The target is a bacterial protein containing a PpiC domain. Its binding site combines nonpolar patches, around L12 and P43 and around M60 and V83, with the acidic residues E14, E58 and E62.

Target sequence: MLAGEMRARYILVETEASARKILEKMAQGADFSQLAQQLSIAPNAKQGGDLGFFGPGELMPEIEEVVVKLKVGELSPVVELPVGYIVVQRLN

The binder is a nanobody, numbered sequentially rather than by an antibody scheme.

Starting sequence: QVQLVESGGGLVQPGGSLRLSCAASRSISNIWLVGWYRQAPGKERESVASHLSGRPPKYADSVKGRFTISRDNAKNTVYLQMNSLKPEDTAVYYCTTTDRTGARESWGQGTQVTVSS

All structures and outcomes here are computed predictions, not laboratory measurements. Each mutant is made from, and compared with, the best design so far, called the incumbent. Swaps always name binder residues.

## Mutant 1

How would you characterise the binding outcome of L52I/R55K/A103P/R104K? Predicted binding is greatly impaired, with no reliable pose.

In the incumbent, CDR2's R55 and CDR3's R104 form salt bridges with target E14 and E58, and A103 makes a backbone hydrogen bond with target M60. Lysine keeps the charge with fewer hydrogen-bonding options, and proline lacks a backbone NH. Any of the swaps could be responsible.

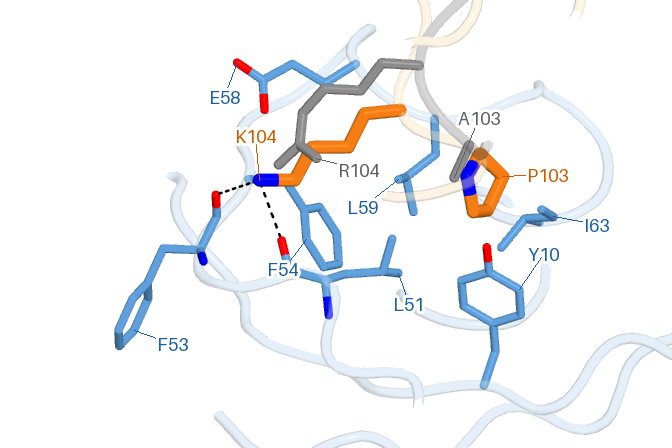
A103P/R104K near target Y10, L51 and E58, with old side chains gray, new ones orange and target residues blue. These views use one predicted model apiece and draw its polar contacts as dashes; the text goes by what most predictions agree on, which may be fewer bonds.

## Mutant 2

Is the L52G variant a stronger binder? No, it is predicted to be weaker.

L52, in CDR2, rests against target V83. Glycine leaves no side chain to do so, and the pose becomes uncertain, suggesting that this nonpolar contact matters.

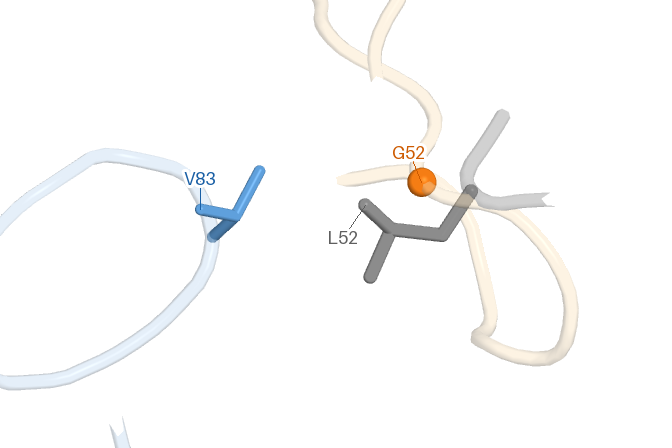
L52G beside target V83.

## Mutant 3

True or false: L52I weakens binding. False; predicted binding strengthens, and this becomes the incumbent.

Isoleucine meets target V83 just as leucine does. Its branching may suit this background, but the contacts do not explain the gain.

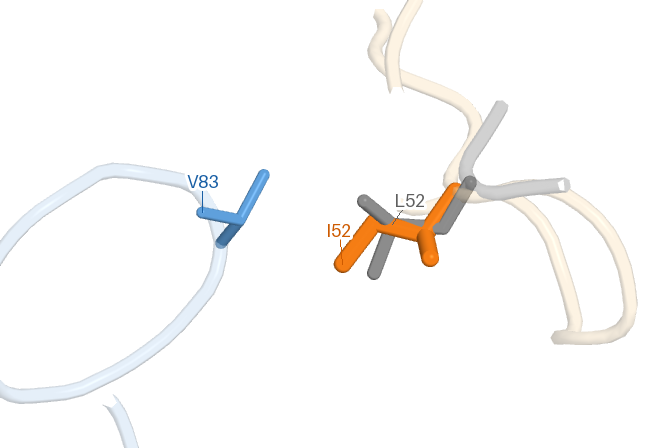
L52I beside target V83.

## Mutant 4

Is R55L/T101I stronger or weaker than the incumbent? Much weaker, by prediction, with no convincing pose.

Leucine cannot reproduce R55's salt bridge to target E14. CDR3's T101 hydrogen-bonds through its backbone to target Y10 and lies against target N44 and L51, where isoleucine may be too bulky. The two effects cannot be separated.

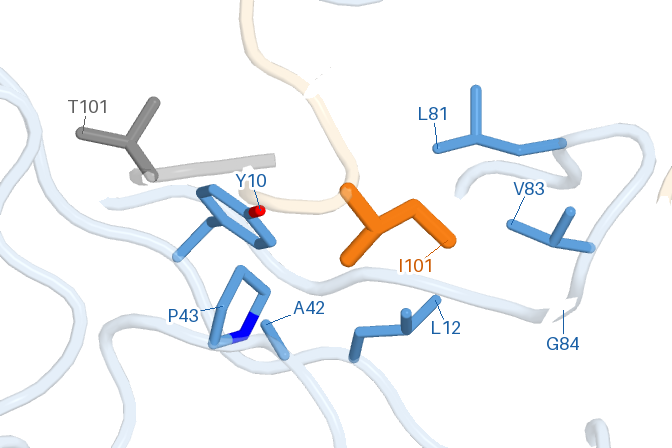
T101I near target Y10, L12 and P43, with the variant laid onto the earlier pose.

## Mutant 5

Does R55E/A103P help, hurt or make no difference? It hurts predicted binding badly, leaving the pose unresolved.

Glutamate would repel target E14, which R55 attracts. Proline may disrupt the backbone pairing between A103 and target M60. Either could suffice.

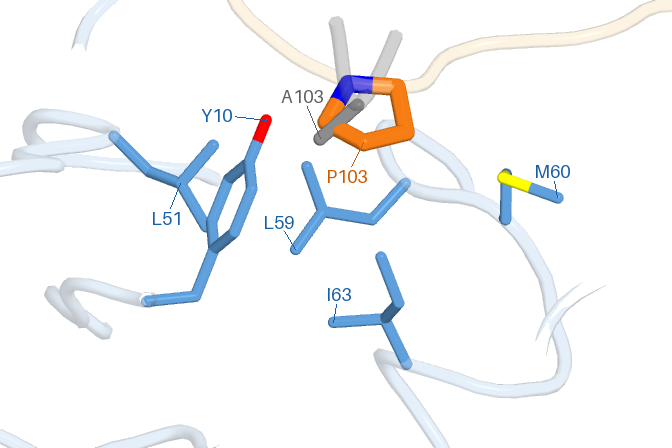
A103P near target Y10, L59 and M60.

## Mutant 6

What is the binding outcome of L33V/G102L/R104F/E105D? Modelled binding is severely impaired, and no dependable pose emerges.

Phenylalanine cannot supply R104's salt bridge to target E58 or its hydrogen bonds to the backbone of target L51 and F53. Leucine adds bulk where G102 skims the surface, while the other swaps shorten side chains touching target V83 and M60. No single cause is isolated.

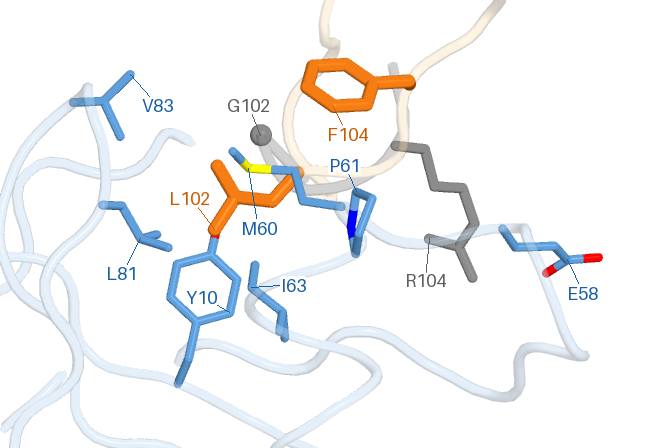
R104F/G102L near target Y10, E58 and M60.

## Mutant 7

Is S50L/T101I a stronger binder? No, it is predicted to be far weaker.

CDR2's new L50 reaches target P82 and V83, but I101 loses the hydrogen bond to target Y10. The bonds from A103 to target M60 and R104 to target L51 vanish too. Added nonpolar contact apparently cannot make up for a disturbed CDR3.

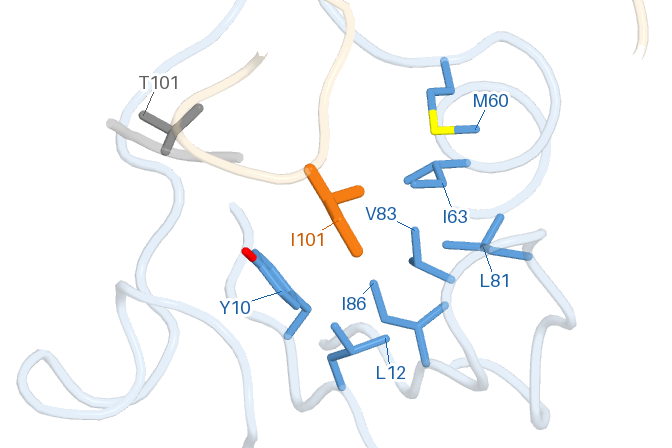
T101I near target Y10, L12 and M60, with the old binder laid onto the new pose.

## Mutant 8

True or false: S50Y weakens binding. False; predicted binding barely shifts, and the incumbent stays.

Serine only grazes target P82 and V83, whereas tyrosine lies against both and hydrogen-bonds to the P82 backbone. Extra contacts need not bring a gain. The room here also makes T101I the likelier culprit in the previous mutant.

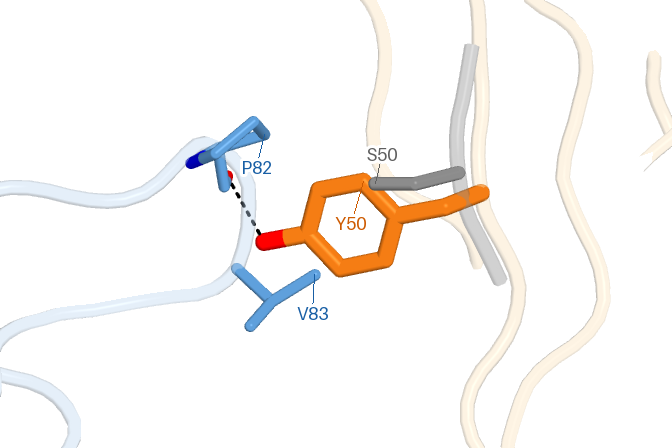
S50Y beside target P82 and V83.

## Mutant 9

Which better describes W32L/A103L, stronger or weaker? Far weaker in the prediction, without a settled pose.

CDR1's W32 covers target L12, A42 and P43 and hydrogen-bonds to the backbone of target I41. Leucine offers less surface there, while at binder position 103 it may crowd target Y10. Either swap could be at fault.

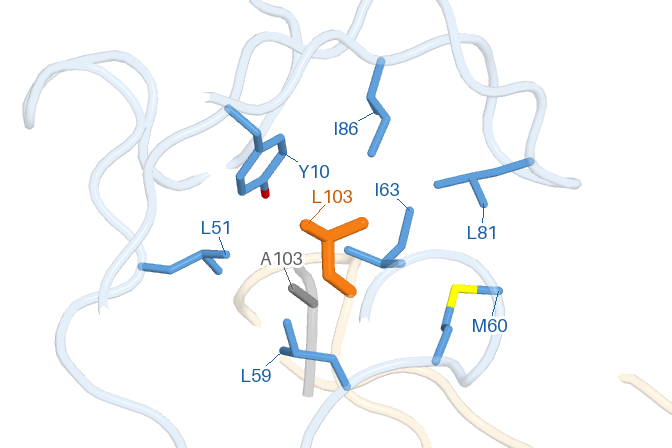
A103L near target Y10, L59 and M60.

## Mutant 10

How does I31V/E105L rate? It helps predicted binding, and both swaps are carried forward.

CDR1 position 31 has no lasting target contact either way. In CDR3, L105 still touches target M60 and adds a backbone hydrogen bond with target E58. Framework Y37 gains contacts with target P61 and E62, although binder K58 loses a hydrogen bond to target V83. Removing negative charge near an acidic surface plausibly helps, but neither swap is tested alone.

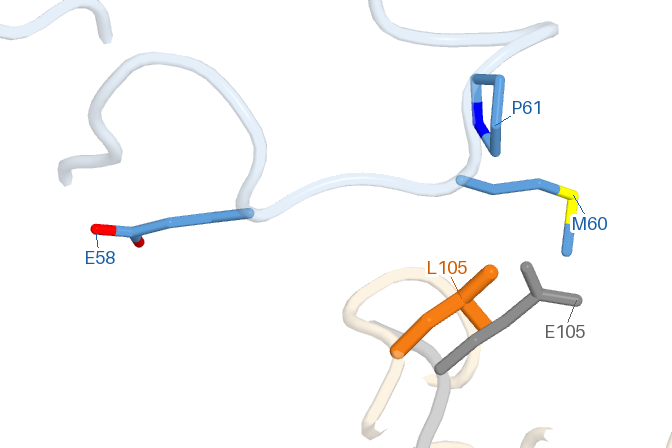
E105L beside target E58, M60 and P61.

## Mutant 11

Characterise the binding outcome of N30D/W32F/S53I/R100D. Predicted binding improves, making this the incumbent.

F32 keeps tryptophan's contacts with target L12, A42 and P43, and both F32 and R55 now lie against target I41. Binder positions 30 and 53 make no consistent contact, and position 100 only brushes target P43 and N44. The smaller ring may fit better, though credit belongs to the group.

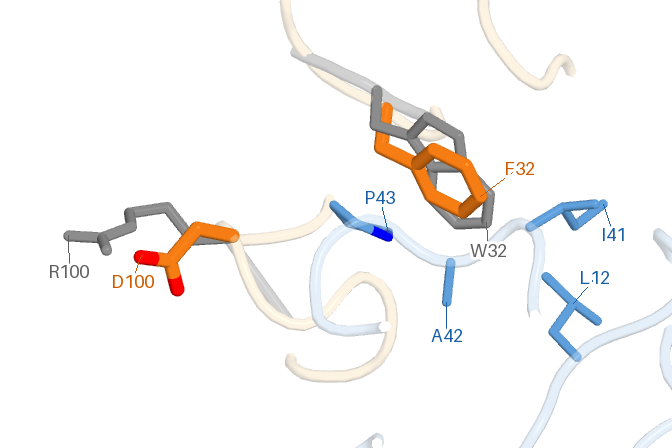
W32F/R100D near target L12, I41, A42 and P43.

## Mutant 12

Is V31A/I52L a stronger binder? No, it is expected to be weaker.

L52 still meets target V83, but R55 loses touch with target I41. Binder position 31 has no stable target contact before or after, so any effect there is presumably indirect.

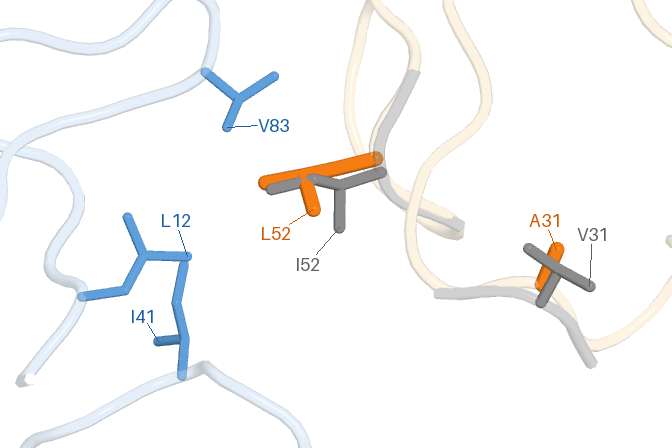
I52L/V31A near target L12, I41 and V83.

## Mutant 13

True or false: I52F/K58L/D100Y/L105Y weakens binding. True; predicted binding becomes much weaker.

F52 gains target M60, binder L58 settles against target P82, and Y105 reaches target P61, while Y100 remains peripheral. However, F32 loses target I41 and A42, and L33 loses target V83. The added bulk may collectively push CDR1 out of place.

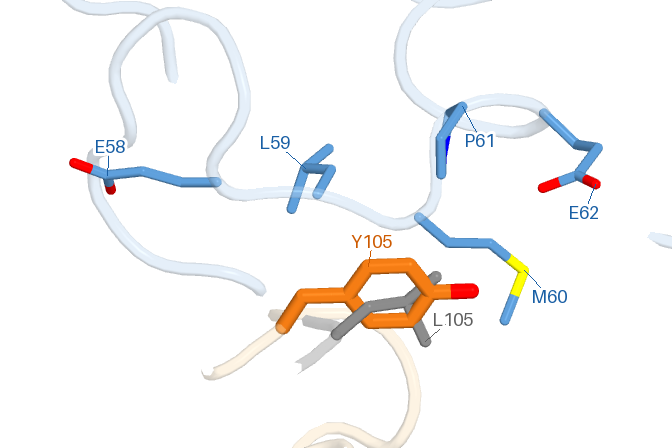
L105Y beside target E58, M60 and P61.

## Mutant 14

Is F32M/I52V/G102Y/L105A stronger or weaker than the incumbent? It is modelled as far weaker.

M32 leaves the patch around target L12 and P43, which Y102 now occupies. V52 keeps target V83, but A105 no longer lies against target M60. The interface appears rearranged, with no one swap clearly responsible.

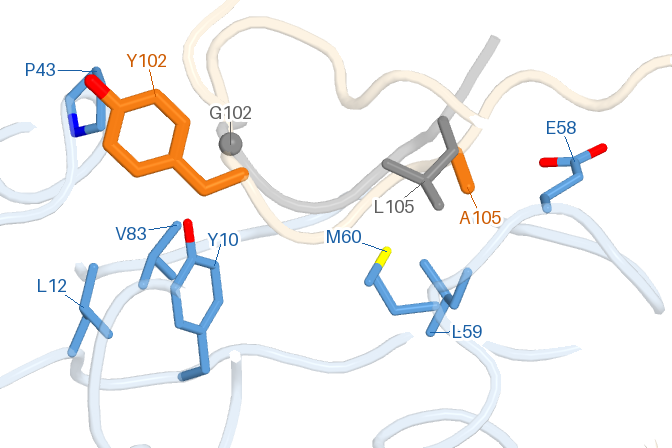
G102Y/L105A near target L12, P43 and M60.

## Mutant 15

Does I52L help, hurt or make no difference? It is about neutral for predicted binding, so I52 stays.

Target V83 remains covered, although R55 again loses target I41. Isoleucine's earlier advantage may depend on the background. This also points to V31A, alone or in combination, as the liability in mutant 12, perhaps through loop shape.

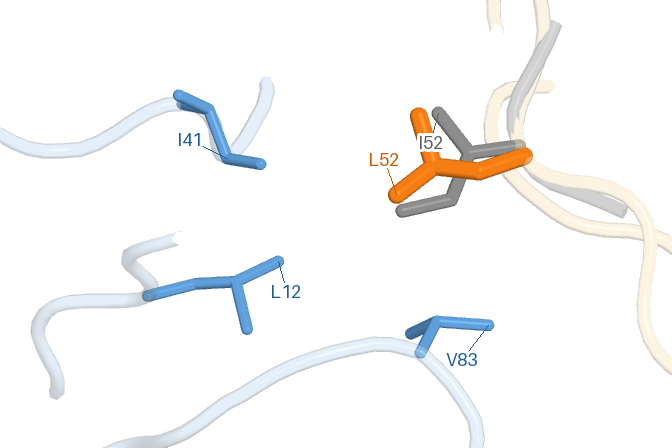
I52L near target L12, I41 and V83.

## Mutant 16

What is the binding outcome of G102F? Predicted binding is greatly impaired.

G102 skims target Y10, P43 and M60, yet phenylalanine finds no stable contact. F32 and R55 lose target I41, and T101 loses target N44. CDR3 probably needs glycine's smallness or flexibility here, consistent with the mutants carrying leucine or tyrosine at this position.

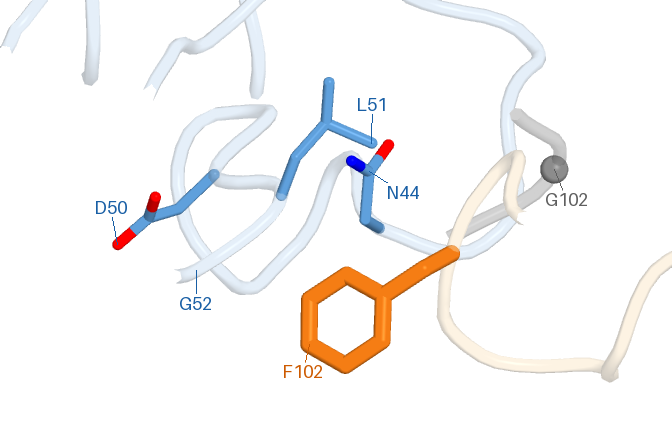
G102F near target N44, D50 and L51, with the old binder laid onto the new pose.

## Mutant 17

Is T101I/R104N a stronger binder? No, it is predicted to be far weaker.

I101 again loses the hydrogen bond to target Y10. N104, short and uncharged, gives up the salt bridge to target E58 and the hydrogen bonds to target L51 and F53. Losing these polar anchors together probably explains the drop.

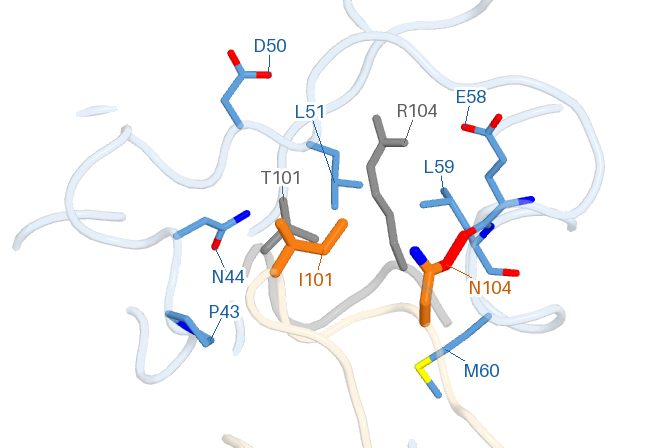
T101I/R104N near target N44, L51 and E58.

## Mutant 18

True or false: L33T weakens binding. False; predicted binding hardly changes, and the incumbent stays.

CDR1's L33 rests on target V83, which threonine only grazes. Binder K58 picks up contact with that valine, perhaps compensating.

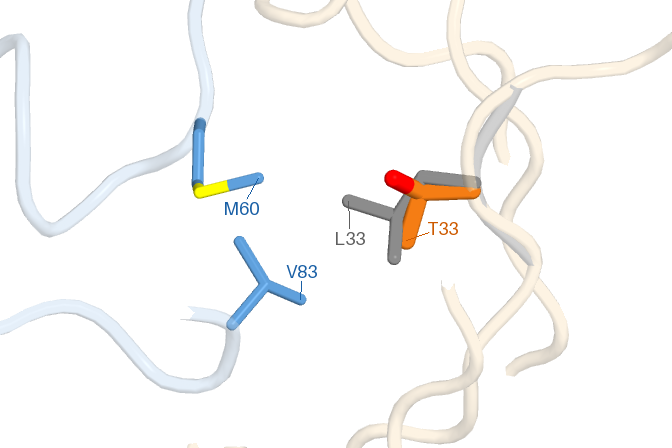
L33T near target M60 and V83.

The best design overall is mutant 11, carrying N30D/I31V/W32F/L52I/S53I/R100D/E105L. Its interface is confidently modelled, and its predicted binding is far better than the starting design's.

Final sequence: QVQLVESGGGLVQPGGSLRLSCAASRSISDVFLVGWYRQAPGKERESVASHIIGRPPKYADSVKGRFTISRDNAKNTVYLQMNSLKPEDTAVYYCTTTDDTGARLSWGQGTQVTVSS

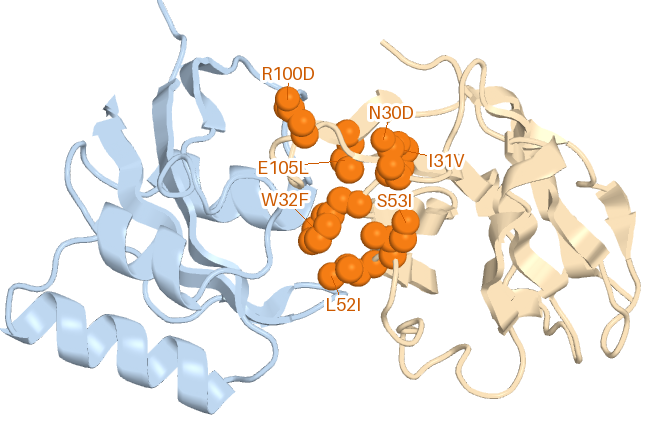
The final complex, with the target pale blue, the binder pale orange and side chains that differ from the start as orange spheres.

For this target, the predictions favor an aromatic ring at binder position 32 over target L12, I41, A42 and P43, and isoleucine or leucine at 52 against target V83. Leucine at 105 suits target M60, with framework Y37 and W107 against target P61. Binder positions 33 and 50 tolerate some change.

They also favor arginines at binder positions 55 and 104, facing target E14 and E58, and a compact T101, G102 and A103 stretch whose backbone bonds to target Y10 and M60. Avoid a large side chain at 102 and glycine at 52. Replacing either arginine, enlarging 101 or putting proline or leucine at 103 also looks risky, although those swaps appear only in combinations.